Side-chain replacements in a minibinder for a Thermaceae DUF4384 protein

The starting design is an 86-residue minibinder that lays its strands and connecting loops against a DUF4384 domain-containing protein from Thermaceae.

Target sequence: MRKLMLFLGLAGLLSACTVTTQGGARVNLRFGVDLTPTIIRLEPDRGPGSTYFVGEFVKFYLSLDRPGYVALVAIDPNGQTYEFSRYYLQAGSHLLSGPQGNPNFGFQLRPPRGLERVRAIYTDSPYPPGFTFSGVYTYETWDRQTSIYLRQTGARIRDVAETYFYIR

Starting design: MKVNKIKKELKDTGYILKVLSAHRGIVVFKVTNKKGKVRQVNLSSNSDDEDAPVYFNGFPGAKFKFTKKEKKEIIEFYKELRKKLK

Backbone model:
């Protein structure tokens, strides 16, 4: 079963194929757009798959190979999607913790308890106004929501990284 | 209630705030000025306590400015929304 059919169910896979050649951005089968690996690292501060309790704060390690715009978005244990931060970042390693410019915060964790999945979405152009992640999705349809976001940005260079943790 | 139908007009500038998302103490607003320019502003707090600080994130610097009175107005709207939409 092909990921493009799972995620978009529409492109007929676009005859998309994996290309490993020089300078060749690939059509990503999951999101139906070309991705360039610009996000080197995305992890919660306790590591992927770690556990936090309600009321605790999570921070994220994020590393970029070039400057650009990053949106942090999530799907909670009940399928509710949301954007929780956005940044313009230089190349290099960052510890992301709440509103931009305040390293002493984190993102405070609240119910519902369970598995939290996080995406960092890199683009070389600004986030389009009037779109944010909201609504209830399955993991499969969340890929479609992400695909729509990526297409609406007008970016020439895009990447998506994912991580997860548990809220107890 | 659908969050995308929730709007507020700011008293001083007449800017229109439209709620795009409200979840886990984070509210994302679309802000439109009278010339039709659009920005997004995220408000968040680390707790629902009445005295807890409210933070603005993603606010564009030079192209949009809120007065001190308007920031208070937005914070009060945020606090109403987080009670209503939780």
């Amino acid at each position: 079963m092909r990921k493009l059919m799972l995620f978009l169910g529409l492109a007929g896979l676009l005859s998309a194929c994996t290309v490993t050649t020089q300078g060749g951005a690939r059509v990503n089968l999951r999101f139906g757009v070309d991705l360039t690996p610009t996000i080197i690292r995305l992890e919660p501060d306790r590591g992927p798959g770690s556990t936090y309790f309600v009321g605790e704060f999570v921070k994220f390690y994020l590393s970029l190979d070039r400057p650009g715009y990053v949106a942090l978005v999530a799907i909670d244990p009940n399928g509710q999607t949301y954007e929780f931060s956005r940044y313009y970042l230089q190349a290099g390693s960052h510890l992301l913790s709440g509103p931009q410019g305040n390293p002493n915060f984190g993102f405070q964790l609240r119910p519902p308890r369970g598995l939290e999945r996080v995406r960092a979405i890199y683009t070389d152009s600004p986030y389009p106004p009037g779109f944010t992640f909201s609504g209830v999705y399955t993991y499969e349809t969340w890929d479609r929501q992400t695909s729509i976001y990526l297409r609406q940005t007008g970016a020439r260079i895009r990447d998506v990284a994912e991580t997860y943790f548990y809220i107890r | 209630m659908k969050v995308n139908k929730i709007k507020k007009e700011l008293k001083d500038t007449g800017y229109i705030l439209k709620v795009l998302s409200a979840h886990r103490g984070i509210v994302v607003f679309k802000v439109t000025n009278k010339k039709g320019k659009v920005r997004q502003v995220n408000l968040s707090s680390n707790s629902d306590d009445e005295d807890a600080p409210v933070y603005f994130n993603g606010f564009p610097g030079a192209k949009f400015k809120f007065t001190k009175k308007e920031k208070k107005e937005i914070i009060e709207f945020y606090k109403e929304l987080r009670k209503k939409l939780k």

The binder's His23, Arg24 and Ile26 gather around target Tyr82, while its Leu20, Val28, Val38 and Gln40 meet the target loop from Pro129 to Thr132. The binder loop carrying Ser45 and Asp48 engages target Arg110. Every complex here is modelled, and every binding outcome is predicted rather than measured. Each candidate is compared with the parent sequence, the best design so far.

Problem: Binder Ser21 grazes the target, His23 hydrogen-bonds to target Asp76, and Ile26 rests against target Tyr82 and Phe84. What does S21Y/H23E/I26H do at these strand positions?

Solution: It is predicted to be strongly deleterious, and no reliable pose emerges. Glu23 may repel target Asp76, and His26 may suit the aromatic patch poorly, but the effects cannot be separated.

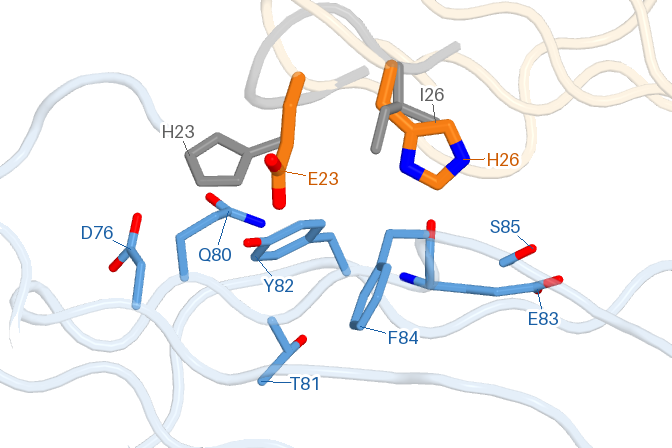
H23E/I26H overlaid on the parent's pose near target Asp76, Tyr82 and Phe84, with old side chains gray, new ones orange and target residues blue. Here and below, any dashes link polar atoms that lie close in one sampled model; only those that persist from model to model count as bonds in the text.

Problem: Binder Leu20 touches target Gly130 and Thr132, Arg24 forms a salt bridge with target Glu116, and Asn46 leans on target Phe57. How does L20F/R24A/N46D fare?

Solution: It comes out far behind in the prediction, without a dependable placement. One likely cost is that alanine supplies neither arginine's charge nor its hydrogen bonds to target Tyr82 and the nearby backbone.

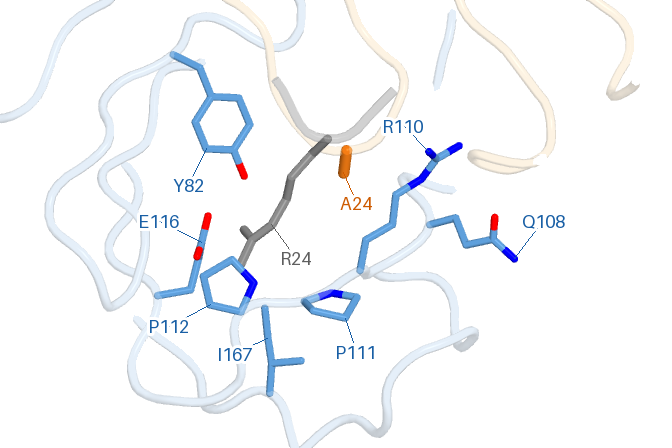
R24A overlaid on the parent's pose, beside target Tyr82, Arg110 and Glu116.

Problem: H23T/R24E/N46S replaces the binder's partners for target Asp76, Glu116 and Phe57, respectively. Do different polar groups serve here?

Solution: The candidate is far inferior by the score, and its pose is uncertain. Reversing the charge at position 24 plausibly turns attraction to target Glu116 into repulsion.

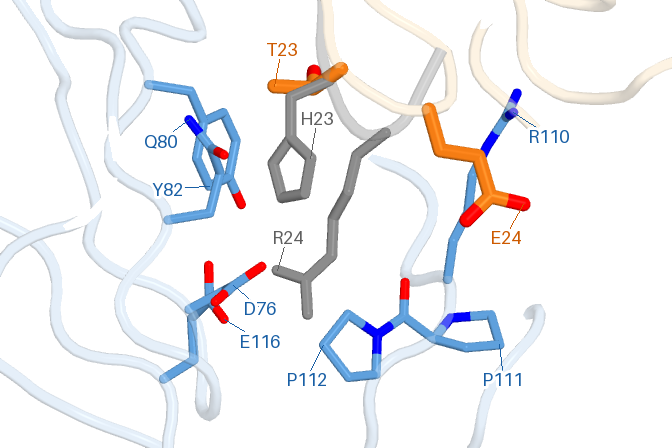
H23T/R24E overlaid on the parent's pose, near target Asp76, Tyr82 and Glu116.

Problem: Binder Val28 sits against target Thr132, while Gly25 and Asn42 only brush target Arg110 and Glu83, respectively. What follows from G25D/V28L/N42K?

Solution: It is predicted to be deleterious, with no trustworthy pose. The new charges look complementary to their target neighbors, but the loop may need glycine's freedom, or leucine may fit the strand less well.

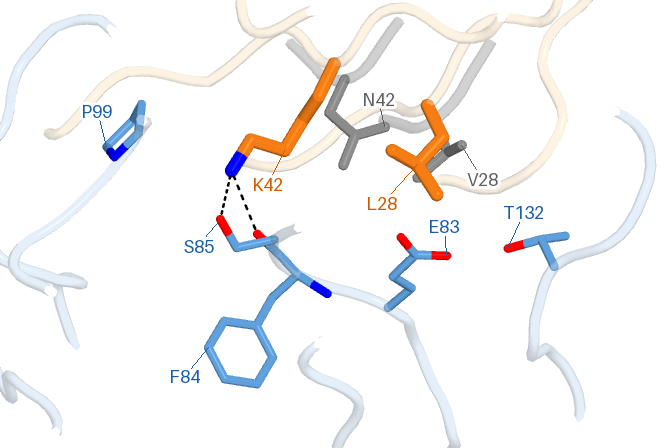
V28L/N42K with target Glu83, Phe84 and Thr132.

Problem: On the binder's fourth strand, Arg39 has no lasting contact and Asn42 skims target Glu83; in the next loop, Asn46 meets target Phe57. How does R39H/N42Q/N46Q compare?

Solution: It comes out far ahead in the prediction and becomes the parent sequence. Gln42 hydrogen-bonds to the backbone of target Glu83 and lies against target Phe84. Gln46 still meets target Phe57 and bonds through its own backbone to target Arg110, while His39 just grazes target Pro129. Elsewhere, binder Pro60 gains contact with target Arg86, and binder Asn57 loses its bond to target Ser85. Glutamine's extra methylene probably improves reach, though no replacement is tested alone.

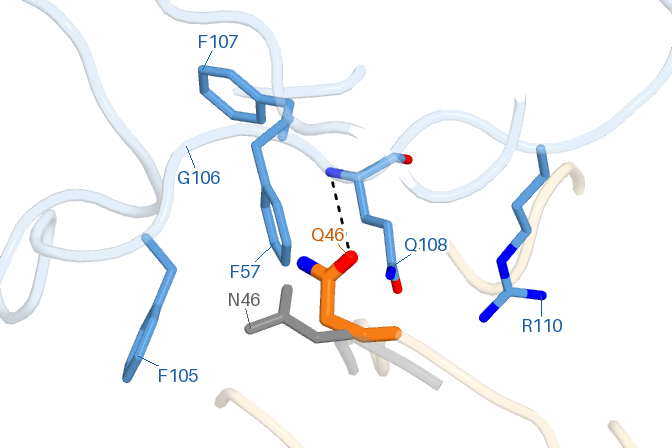
N46Q with target Phe57, Gln108 and Arg110.

Problem: In the binder's loops, Arg24 pairs with target Glu116, Phe59 touches target Arg86 and Pro129, Pro60 nestles against target Tyr69, Arg86 and Tyr87, and Gly61 makes only glancing contact. What does R24W/F59W/P60T/G61M bring?

Solution: It is much inferior by the score and cannot be placed with confidence. Losing the salt bridge while adding bulk to both loops probably disrupts the fit.

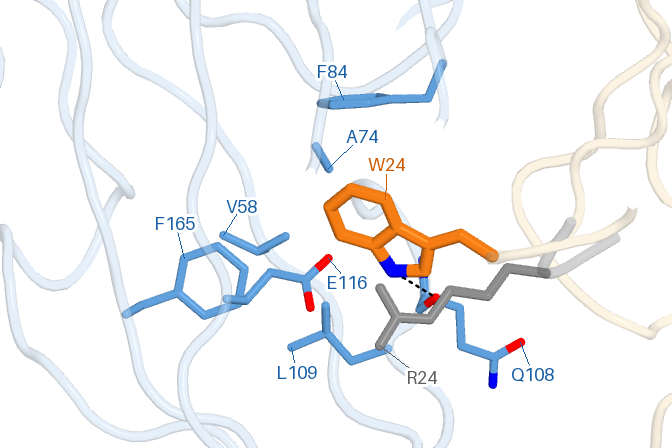
R24W with target Phe84, Leu109 and Glu116.

Problem: Binder Ser21 now hydrogen-bonds to the backbone of target Phe133, while His23 and Arg24 engage target Asp76 and Glu116. What happens with S21Y/H23N/R24I?

Solution: The prediction puts it far behind, leaving the pose unresolved. Isoleucine cannot reproduce arginine's polar contacts, and tyrosine may crowd the space serine occupies.

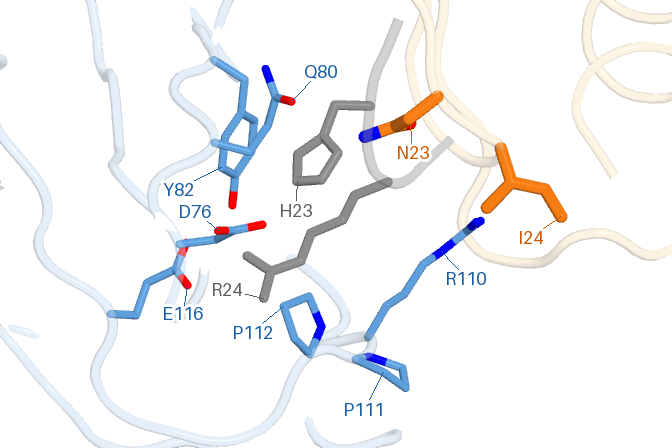
H23N/R24I overlaid on the parent's pose, with target Asp76, Tyr82 and Glu116.

Problem: Binder Val28 contacts target Thr132, Gly58 has no regular partner, and Phe59 lies against target Arg86 and Pro129. Where does V28I/G58A/F59Q land?

Solution: It is predicted to be beneficial and becomes the parent sequence. Ile28 reaches target Glu83 as well as Thr132, Gln59 hydrogen-bonds to the backbone of target Tyr127, and Ala58 remains without a partner. Binder Asn57 gains a bond to the target backbone at Gln100, while binder Gln42 loses its bond to target Glu83. Isoleucine may help by adding reach while keeping the branching that suits strands, and glutamine by satisfying an exposed backbone group.

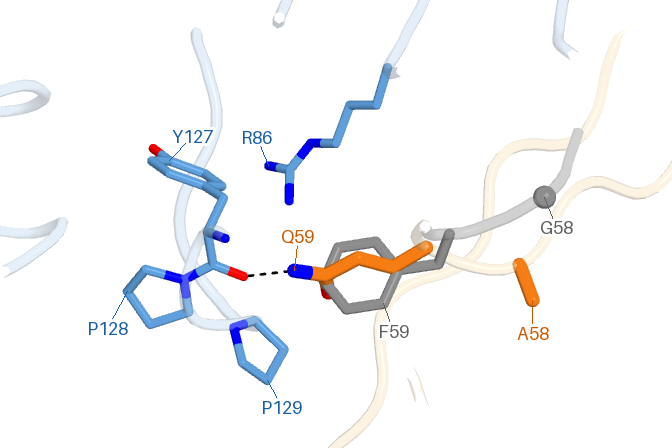
G58A/F59Q with target Arg86, Tyr127 and Pro129.

Problem: Binder Leu20 and Lys30 touch target Gly130, Gln40 hydrogen-bonds to that glycine's backbone, and Pro60 meets target Tyr69, Arg86 and Tyr87. What is the effect of L20F/K30M/Q40N/P60F?

Solution: The predicted effect is severely deleterious, with no settled pose. The phenylalanines may be too large, and asparagine too short to reach the target backbone.

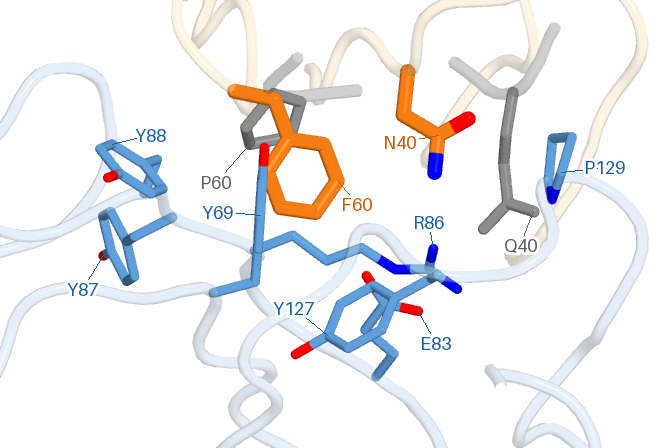
Q40N/P60F with target Tyr69, Arg86, Tyr87 and Pro129.

Problem: On the binder's strands, Ser21 bonds to the backbone of target Phe133, Val38 touches target Pro129, and Tyr55 rests on target Asn102 and Pro103. How does S21I/V38S/Y55F perform?

Solution: By the score it is far inferior, and no convincing complex results. Removing serine's hydroxyl and valine's nonpolar contact with proline could both contribute.

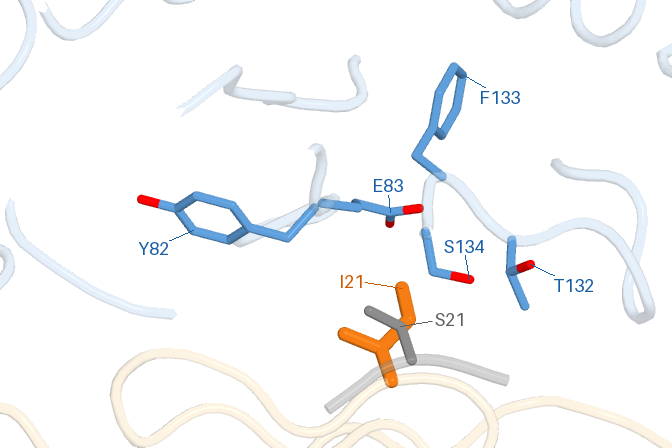
S21I with target Tyr82, Thr132 and Phe133.

Problem: Binder His39 grazes target Pro129, while Gln40, Gln42 and Gln59 hydrogen-bond to the target backbone at Gly130, Phe84 and Tyr127, respectively. What comes of H39Y/Q40M/Q42N/Q59F?

Solution: It comes out far behind in the prediction. Tyr39 still grazes target Pro129, and Asn42 keeps the backbone bond. Met40 touches target Pro129 and Phe59 touches target Arg86, but neither retains glutamine's hydrogen bond. This suggests that nonpolar contact alone serves this target loop poorly.

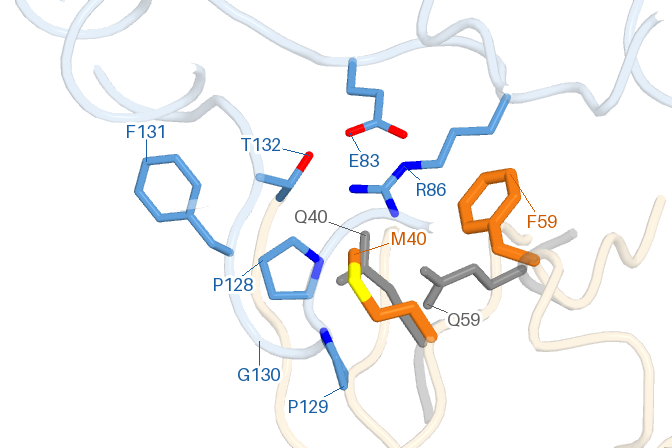
Q40M/Q59F with target Arg86, Pro129 and Gly130.

Problem: Binder Leu20 covers target Gly130 and Thr132, Asp48 forms a salt bridge with target Arg110, and Pro60 abuts target Tyr69, Arg86 and Tyr87. What about L20N/D48N/P60I?

Solution: This candidate is predicted to be highly deleterious, and its placement is unclear. Neutralizing Asp48, making position 20 polar and releasing proline's restraint on the loop are all plausible costs.

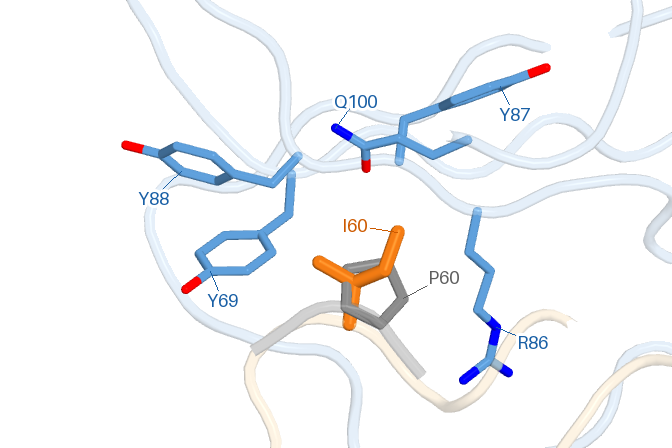
P60I with target Tyr69, Arg86 and Tyr87.

Problem: Binder Met1 makes no consistent contact, Gly25 brushes target Arg110, and Gln59 bonds to the backbone of target Tyr127. How does M1T/G25W/Q59I rank?

Solution: It is greatly inferior by the score and lacks a reliable pose. Isoleucine's side chain cannot hydrogen-bond, and tryptophan may distort the binder loop that presents Arg24.

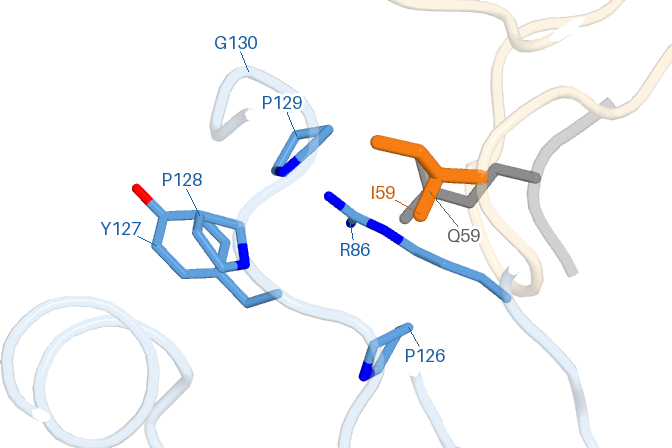
Q59I with target Arg86, Tyr127 and Pro129.

Problem: Binder Asn57, on the fifth strand, hydrogen-bonds to target Asn102 and the backbone of target Gln100; binder Lys37, Leu43 and Ala62 have no persistent target contacts. What does K37E/L43V/N57E/A62G do?

Solution: It is superior by the score and becomes the parent sequence. Glu57 keeps the backbone bond and trades the bond to target Asn102 for packing against target Pro99 and Gln100; the other replaced positions stay out of steady contact. Binder Gln42 gains packing with target Phe84, and binder Gln46 reaches target Pro99 and bonds to the backbone of target Gln108. Binder Leu20 and Ser21 lose their bonds to target Ser134 and Phe133. The binder may have shifted subtly, but the contacts do not reveal which replacement matters.

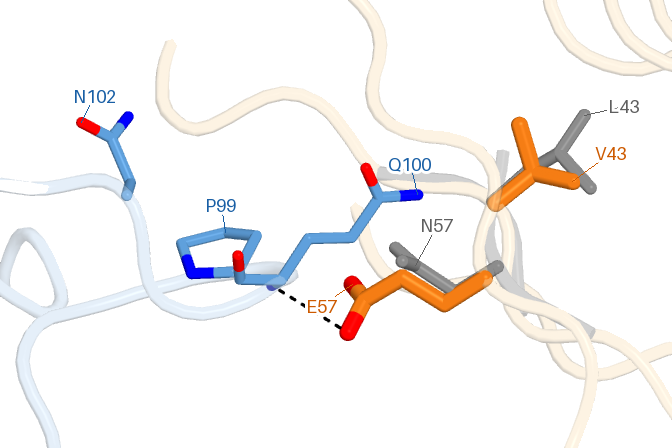
L43V/N57E with target Pro99, Gln100 and Asn102.

Problem: Binder Leu20 touches target Gly130 and Thr132, and Ser44 skims target Pro99. Binder Gln42 bonds to the target backbone at Phe84, as Gln46 does at Gly106 and Gln108. How does L20V/Q42V/S44K/Q46H turn out?

Solution: It falls far behind in the prediction, with no credible pose. Giving up the glutamine amides is a likely cause, although lysine may also crowd the interface.

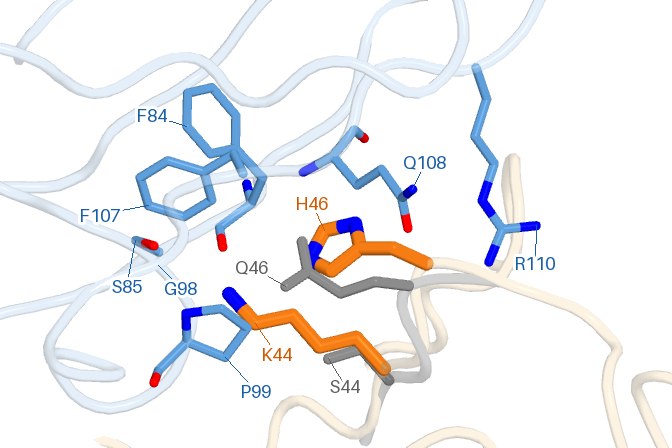
S44K/Q46H overlaid on the parent's pose, near target Pro99, Gln108 and Arg110.

The best design combines R39H/N42Q/N46Q, V28I/G58A/F59Q and K37E/L43V/N57E/A62G. It comes out far ahead of the start in the prediction, with a confidently modelled interface.

Final design: MKVNKIKKELKDTGYILKVLSAHRGIVIFKVTNKKGEVHQVQVSSQSDDEDAPVYFEAQPGGKFKFTKKEKKEIIEFYKELRKKLK

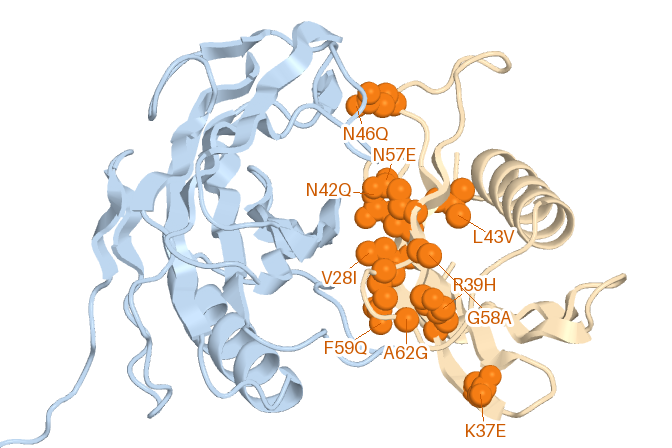
The final complex, with the target pale blue, the binder pale orange and side chains that differ from the start as orange spheres.

The predictions favor a binder that pairs with this target's charged groups: Arg24 with target Glu116, His23 with target Asp76, and Asp48 with target Arg110. They also favor long polar side chains that reach the target backbone, namely glutamine at binder positions 40, 42, 46 and 59 and glutamate at 57. Around these, moderately sized nonpolar binder residues supply the packing: Leu20, Ile26, Ile28, Val38 and Pro60.

Candidates fare poorly in the predictions when they replace binder Arg24, enlarge Ser21 or Gly25, alter Leu20 or Pro60, or exchange the backbone-binding glutamines for nonpolar residues. Because the replacements always come in groups, each positional preference remains an inference.